# Mutating a minibinder against a Capsicum protein kinase

The target was a non-specific serine/threonine protein kinase from Capsicum.

Target sequence: MSNGSLENWLYGEDCQLNLFQRITVMLDAAMAIEYLHHGKETPIVHCDLKPSNVLLNEDMVAHVGDFGISKIFAVSKSIAHTETLGTLGYIAPEGIVSTSGDVYSYSIMLMEILTKRRPTDEEICSENLDLRKWMTQSFSGTMLEVVDANLFPEEEQITSKSEICIASMVELALDCTKENSDSRISMKDVVKRLNKIKNTFLET

Starting binder sequence: GPPPIRAEFRSRLTGAIVELARVPDGPEQDELAARLDAIRAEYRKYSRDPRLVREAWERVERPLDEARAAIERARAQ

In silico complex, binder last:
Amino acid sequence: MSNGSLENWLYGEDCQLNLFQRITVMLDAAMAIEYLHHGKETPIVHCDLKPSNVLLNEDMVAHVGDFGISKIFAVSKSIAHTETLGTLGYIAPEGIVSTSGDVYSYSIMLMEILTKRRPTDEEICSENLDLRKWMTQSFSGTMLEVVDANLFPEEEQITSKSEICIASMVELALDCTKENSDSRISMKDVVKRLNKIKNTFLET
Amino acid sequence: GPPPIRAEFRSRLTGAIVELARVPDGPEQDELAARLDAIRAEYRKYSRDPRLVREAWERVERPLDEARAAIERARAQ
Repeated sequence: MSNGSLENWLYGEDCQLNLFQRITVMLDAAMAIEYLHHGKETPIVHCDLKPSNVLLNEDMVAHVGDFGISKIFAVSKSIAHTETLGTLGYIAPEGIVSTSGDVYSYSIMLMEILTKRRPTDEEICSENLDLRKWMTQSFSGTMLEVVDANLFPEEEQITSKSEICIASMVELALDCTKENSDSRISMKDVVKRLNKIKNTFLET
Repeated sequence: GPPPIRAEFRSRLTGAIVELARVPDGPEQDELAARLDAIRAEYRKYSRDPRLVREAWERVERPLDEARAAIERARAQ
């Protein structure tokens, strides 16, 4: 992919993604994962969703990396308990290969793109605190203090509708990181909600 | 005299935004979002001058309380 990975764009020295670009990249990624989970008769589980596996082409359209697909084939055969079941910080708490585990990893990426904080960030991850818990604690009152300030490069562009979009994305991520995997929504539902968020943003 | 602007204006505004995101898309959500934008604009005008405490209460704090109540009713539908 000619524009590198989502990780490069989030953490690169001179790289900035605005709110619309982040919504769009995450929607593209969600659609790719939806296809893996629901587009064929047998679900395909990626198992290693993270920003470095989200690749951007010359038009800034996001694709999920082929490296993750290779891991899926290996995992589906008999290696469910190996050290290669994913990457620290993105692995669902149940620790098994499943489509709901991919939903969890995707939602950690969604939190990461909104905060520009790694799920292994040493300033956040102390004691019994991680990125998910930090977002949960912040959601009802301090959510806009913990999101990346560069979502709005100019203060005059801050409107209540754009903040509603951020709140909706945070709530989506929290719905996808429920500890009980049966309580997580599907990638079909994620795509539907992200399309709604994107449409709300475009109406501003 | 009228009470001063509450110290937690930004947190109260953030809470209102979170609750408004749970109101279904449509004219009511749009209208309430516009009300919050208007309140934010008034906050910028009146919060920095302590001589305007009465105007700040009437133009910022009371409207925010009223908007939050309206959002709560809309969400409860």

All structures and binding effects described here were computed, and would need confirming by experiment.

## Round 1: L36->F and R40->Q

The mutations L36->F and R40->Q, both in binder helix 2, were predicted to impair binding severely. L36 had only grazed target S160, while R40 had formed a salt bridge with target E163 and a hydrogen bond to the backbone of target I158. The variant could not be placed reliably on the target. Lost charge or added aromatic bulk could have been responsible, and the starting sequence remained the working design.

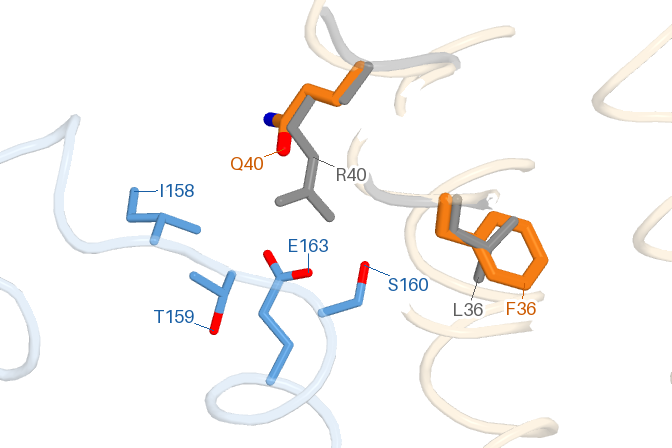
R40->Q and L36->F overlaid on the earlier pose, with old side chains in gray, new ones in orange, and target I158, T159, S160 and E163 in blue. Dashes in these pictures mark polar contacts in a single prediction; a bond that most other predictions lack is treated as absent in the text.

## Round 2: R40->K

In the model, R40->K made the binder stickier toward the target. Lysine preserved the salt bridge with target E163 and hydrogen-bonded to target S160 in place of the I158 backbone. Helix 1 also gained contacts, as binder R10, T14 and I17 met target E145, S140 and L144, respectively. Lysine's smaller charged group may have let the helices settle more comfortably. The mutation was carried forward.

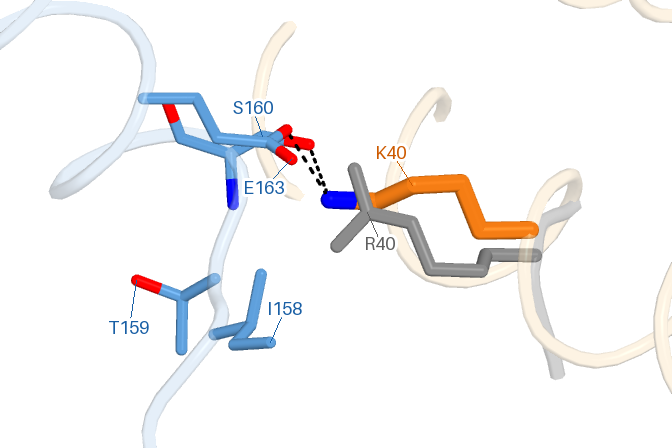
R40->K beside target I158, T159, S160 and E163.

## Round 3: Q29->T

Computationally, the binder carrying Q29->T bound far less favorably than the working design. Q29, in helix 2, had hydrogen-bonded to target K161 and rested against target I164. With threonine, no dependable bound arrangement emerged. Although also polar, threonine is shorter and branches near the backbone, so it probably lacked the reach of glutamine. Q29 was retained.

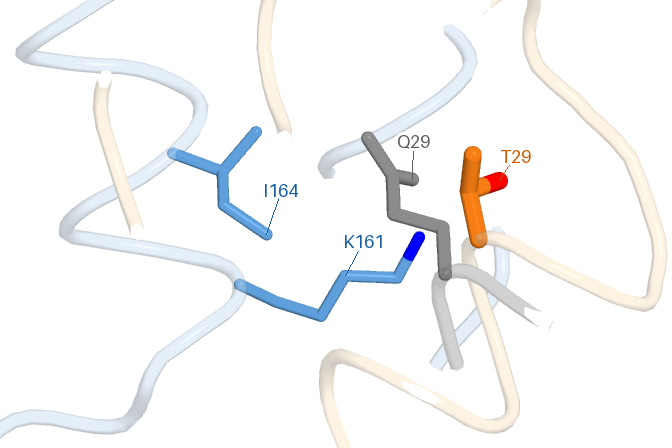
Q29->T beside target K161 and I164.

## Round 4: I17->H and A33->T

Together, I17->H and A33->T were expected to weaken binding greatly. I17, in helix 1, had nestled among target L144, S160, E163 and I164. A33, in helix 2, had touched target K161 and hydrogen-bonded through its backbone to S160. The variant's position was uncertain. A polar ring may have suited the isoleucine site poorly, or threonine may have crowded the alanine site. Neither was kept.

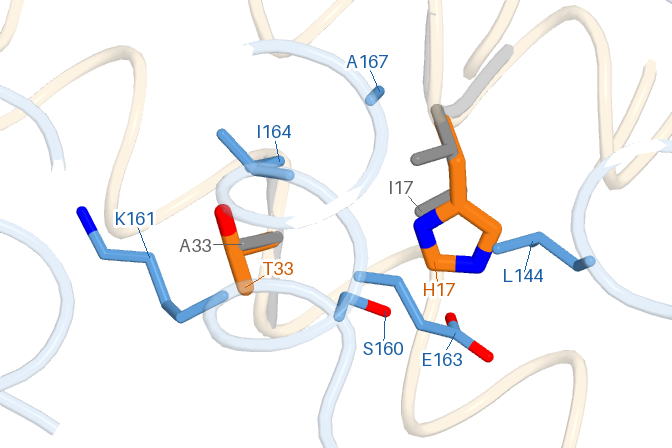
I17->H and A33->T overlaid on the earlier pose, with target L144, S160, K161, E163, I164 and A167.

## Round 5: V18->A and L36->A

V18->A and L36->A left the modelled binder much less sticky, and both were discarded. V18, in helix 1, had leaned against target F139, whereas L36 had only brushed target S160. No credible complex was found with the alanines. Both mutations removed hydrophobic surface, which plausibly mattered most beside the aromatic ring of F139, but their effects were not separated.

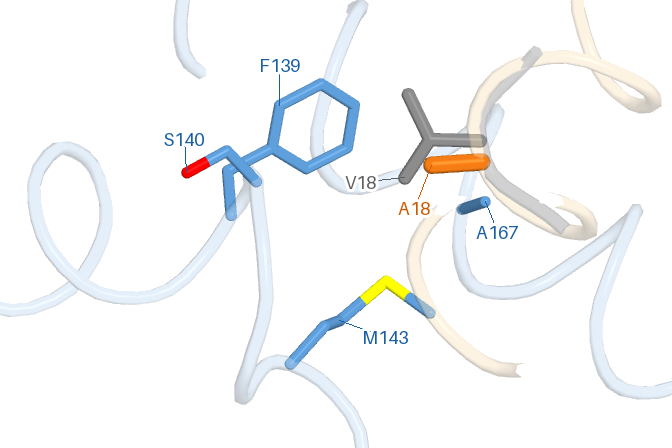
V18->A beside target F139, S140, M143 and A167.

## Round 6: D37->F

With D37->F, computed binding fell far below that of the working design. D37, in helix 2, had lain against target T159 and S160, hydrogen-bonding to both the backbone and the side chain of S160. Phenylalanine is bulky and cannot make those bonds, which probably explained why the variant had no well-defined position. Aspartate stayed.

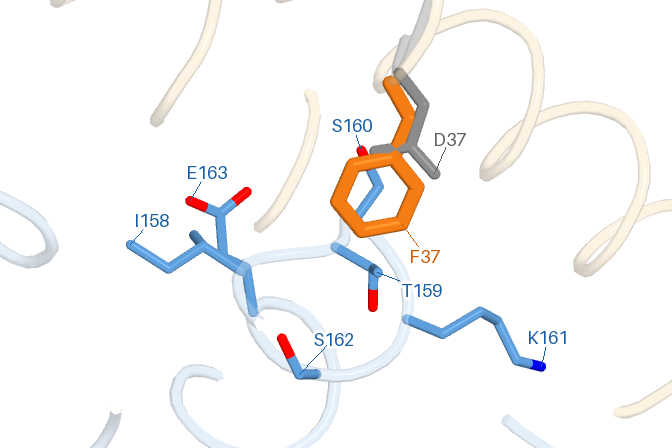
D37->F overlaid on the earlier pose, with target residues I158 through E163.

## Round 7: R22->M

R22->M was predicted to damage binding badly and was rejected. R22, in helix 1, had formed a salt bridge with target E171, and without it the binder could not be positioned with confidence. Methionine is long and flexible but neutral, so the result suggested that this site depended on positive charge as well as reach.

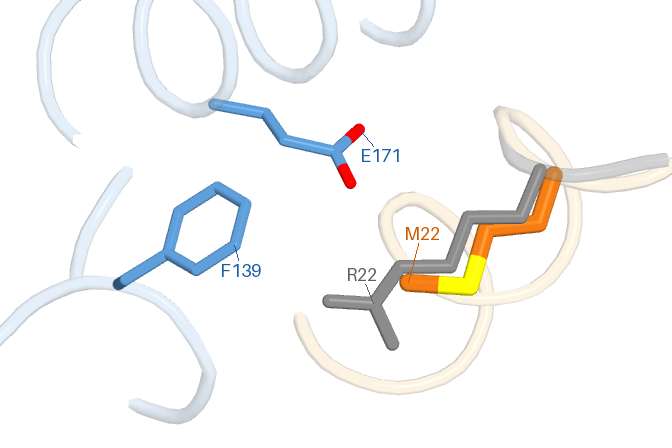
R22->M beside target F139 and E171.

## Round 8: R44->F

In the model, R44->F rendered the binder less sticky. R44, in helix 2, had no steady partner on the target. Phenylalanine reached target E156, but binder I17 lost contact with target L144. An aromatic ring beside an acidic loop residue may have been poor compensation for a hydrophobic contact elsewhere. The working design kept R44.

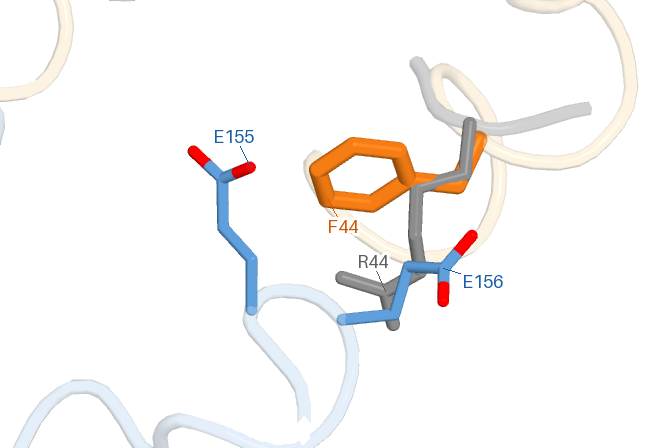
R44->F beside target E155 and E156.

## Round 9: R10->Y and I17->V

Computationally, the binder carrying R10->Y and I17->V, both in helix 1, compared very unfavorably with the working design. R10 had lain against target E145, and I17 against target L144, S160, E163 and I164. The variant gave no trustworthy complex. Tyrosine removed a positive charge near an acid, and valine shortened a well-surrounded side chain. Either could have caused the decline, and both were dropped.

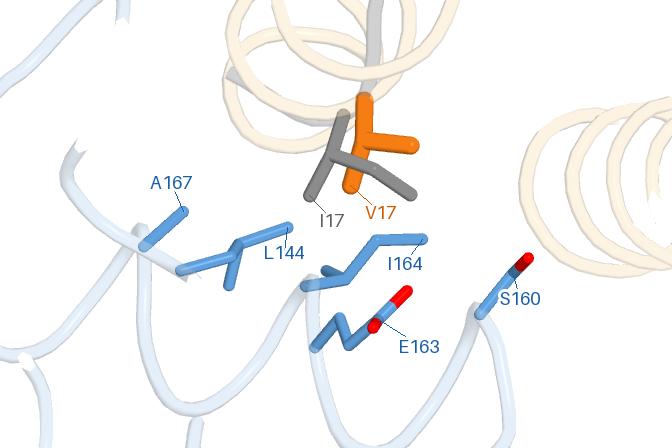
I17->V overlaid on the earlier pose, with target L144, S160, E163, I164 and A167.

## Round 10: L52->Q and A76->R

L52->Q and A76->R, both in helix 3, were predicted to improve binding. Neither position touched the target steadily before or after. Elsewhere, binder T14 parted from target S140, binder G15 lost a backbone hydrogen bond to that same serine, and binder I17 drew away from target L144. These contacts did not explain the gain, and neither mutation could be credited alone. Both entered the working design.

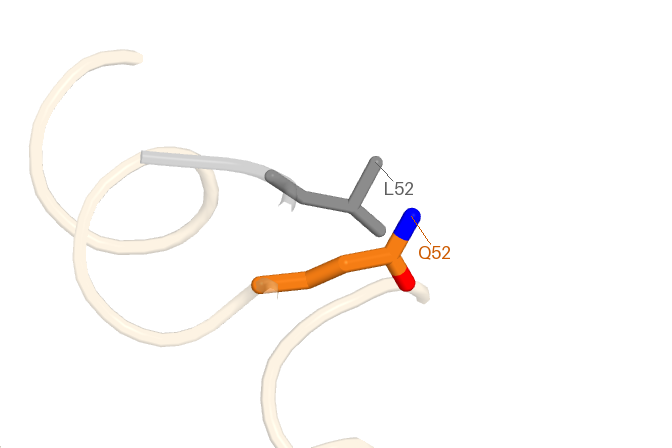
L52->Q with the old binder overlaid on the new pose, and no target residue near enough to be drawn.

## Round 11: D37->Q

D37->Q made the modelled binder far less sticky and was set aside. Aspartate had still been touching target T159 and hydrogen-bonding to target S160, whereas the glutamine variant could not be reliably located on the target. Glutamine can form hydrogen bonds, but it is longer and uncharged. Together with round 6, this suggested that the site preferred a short carboxylate.

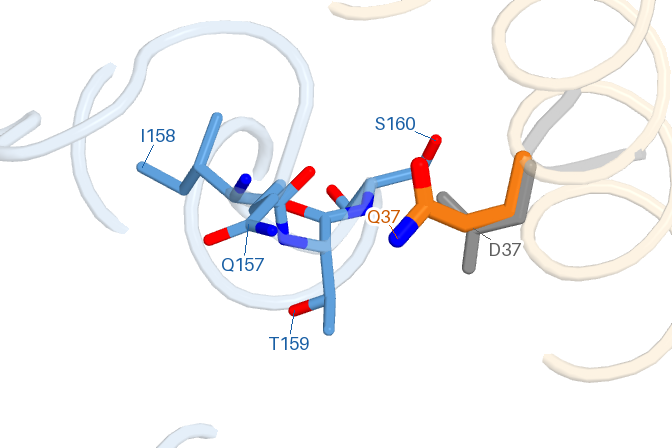
D37->Q overlaid on the earlier pose, with target Q157, I158, T159 and S160.

## Round 12: T14->S

Computationally, the binder carrying T14->S bound more favorably than the working design. T14, in helix 1, had rested against target G141, M143 and L144. Serine still touched L144 and now hydrogen-bonded to the backbone of M143 and L144, while binder S11 gained a hydrogen bond to the backbone of G141. Removing threonine's methyl group probably let the hydroxyl approach the start of this target helix, where backbone groups often lack partners. S14 was carried forward.

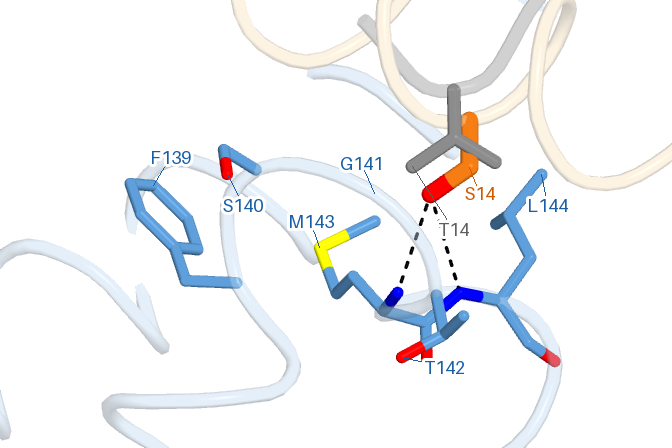
T14->S beside target residues F139 through L144.

## Round 13: D37->F

D37->F, now tried in the updated working design, was predicted to impair binding severely. It removed the carboxylate that hydrogen-bonded to target S160, and once more no convincing complex resulted. The mutations adopted since round 6 had apparently not made those bonds dispensable or created room for a ring. D37 remained.

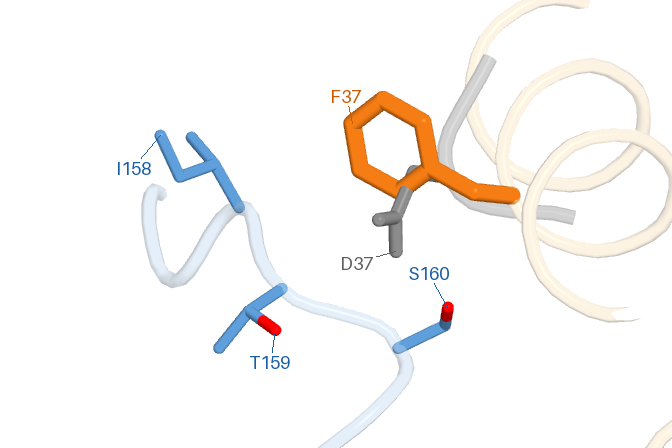
D37->F beside target I158, T159 and S160.

## Round 14: V18->I

In the model, V18->I left the binder less sticky. Valine had touched target F139, and isoleucine additionally reached target S140 and M143. However, binder S14 lost its hydrogen bond to the backbone of target L144. The extra bulk, one helical turn from S14, may have nudged the serine out of position, trading a well-aligned bond for broader contact. Valine was retained.

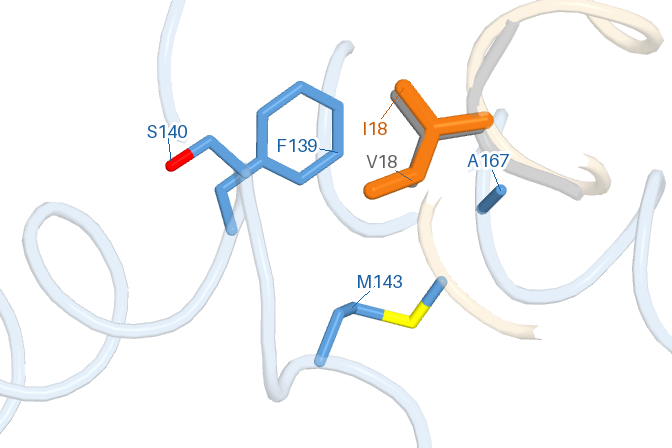
V18->I beside target F139, S140, M143 and A167.

## Round 15: R22->E

With R22->E, computed binding was far poorer than that of the working design. Arginine had paired with target E171, and the glutamate variant found no secure placement. Reversing the charge would both remove the salt bridge and set one acid against another. Since neutral methionine had also fared badly, losing the attraction was probably harmful even without repulsion. R22 stayed.

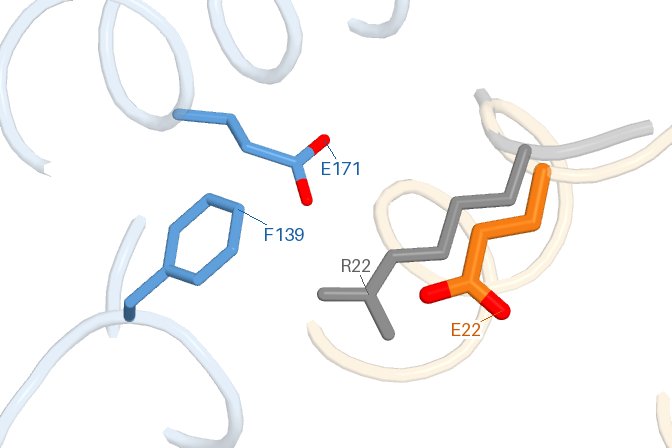
R22->E overlaid on the earlier pose, with target F139 and E171.

## Round 16: I17->A and V18->R

I17->A and V18->R were expected to weaken binding sharply. I17 had fitted against target S160, E163 and I164, and V18 against target F139. After mutation, the bound arrangement was unresolved. Alanine may have left a cavity, or arginine may have been too long and charged for the valine site. Neither was adopted.

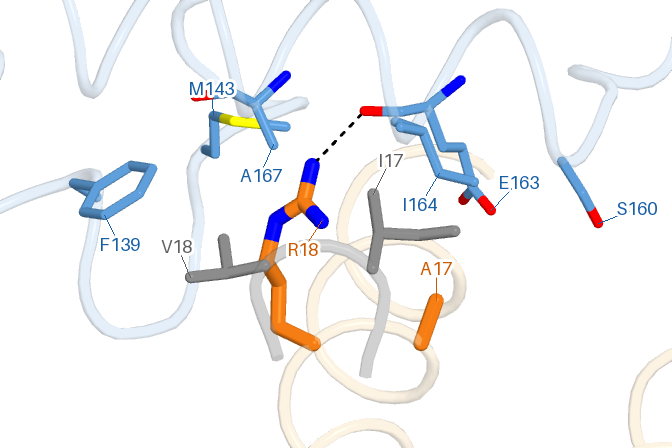
I17->A and V18->R beside target F139, M143, S160, E163, I164 and A167.

## Round 17: V18->I and K40->R

V18->I and K40->R rendered the modelled binder much less sticky, and both were rejected. Isoleucine touched target S140 as well as F139. Arginine kept lysine's salt bridge with target E163 and the hydrogen bond that lysine had by now formed with the target I158 backbone, but lost its links to target Q157 and S160.

Elsewhere, binder S11 and S14 lost hydrogen bonds to target G141 and M143, respectively, and binder L13 left target L144. Binder A33 gained a backbone hydrogen bond to S160, but binder D30 approached the like-charged target E203. Because V18->I alone had cost less, arginine probably added to the decline, in agreement with round 2.

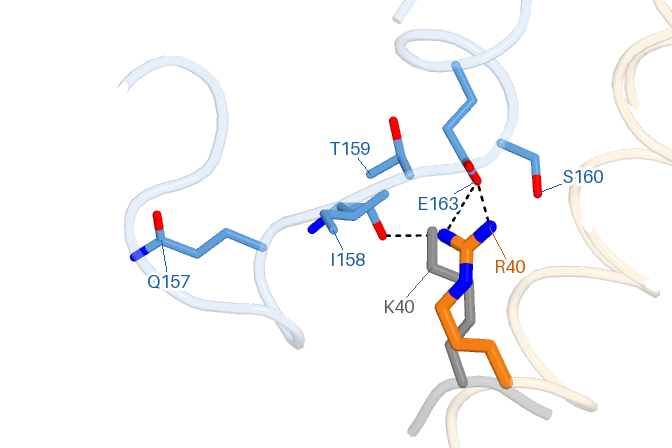
K40->R beside target Q157, I158, T159, S160 and E163.

## Round 18: K40->Y

Computationally, the binder carrying K40->Y bound far less favorably than the working design. Lysine had combined hydrogen bonds to target Q157, I158 and S160 with a salt bridge to target E163. The tyrosine variant yielded no reliable complex, presumably because a rigid, neutral ring could neither fit this polar site nor balance its charge. K40 was kept.

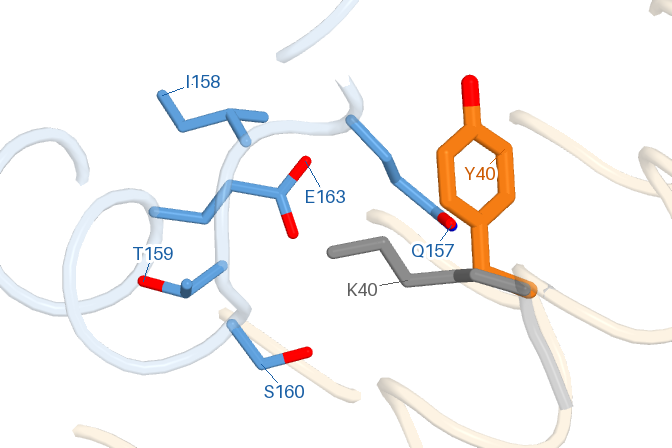
K40->Y overlaid on the earlier pose, with target Q157, I158, T159, S160 and E163.

## The resulting design and the target's preferences

The best design overall carried T14->S, R40->K, L52->Q and A76->R. It had a confidently modelled interface and was predicted to bind far better than the starting binder.

Final binder sequence: GPPPIRAEFRSRLSGAIVELARVPDGPEQDELAARLDAIKAEYRKYSRDPRQVREAWERVERPLDEARAAIERARRQ

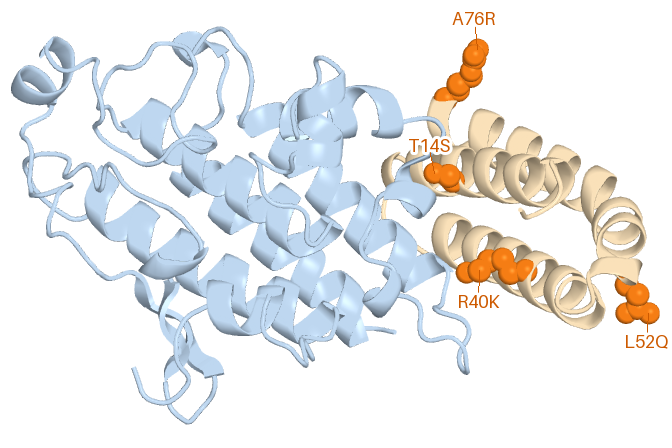
The whole final complex, with the target in pale blue, the binder in pale orange, and side chains that differ from the start as orange spheres.

On binder helix 1, the predictions favored a hydrophobic patch flanked by polar anchors. I17, L20 and A21 covered target I164, although replacements for I17 were tested only alongside other mutations. Compact V18 suited target F139 better than isoleucine did. At one end of this patch, the small hydroxyl side chain of S14 reached the backbone of target M143 and L144. At the other, positively charged R22 paired with target E171.

On binder helix 2, the predictions favored polar side chains of matched length and charge: glutamine at 29 for target K161, aspartate at 37 for target S160, and lysine in preference to arginine at 40 for target E163. They argued against removing the positive charge at 22 or 40, shortening 29, enlarging 18 or 37, and placing aromatic rings at 37, 40 or 44.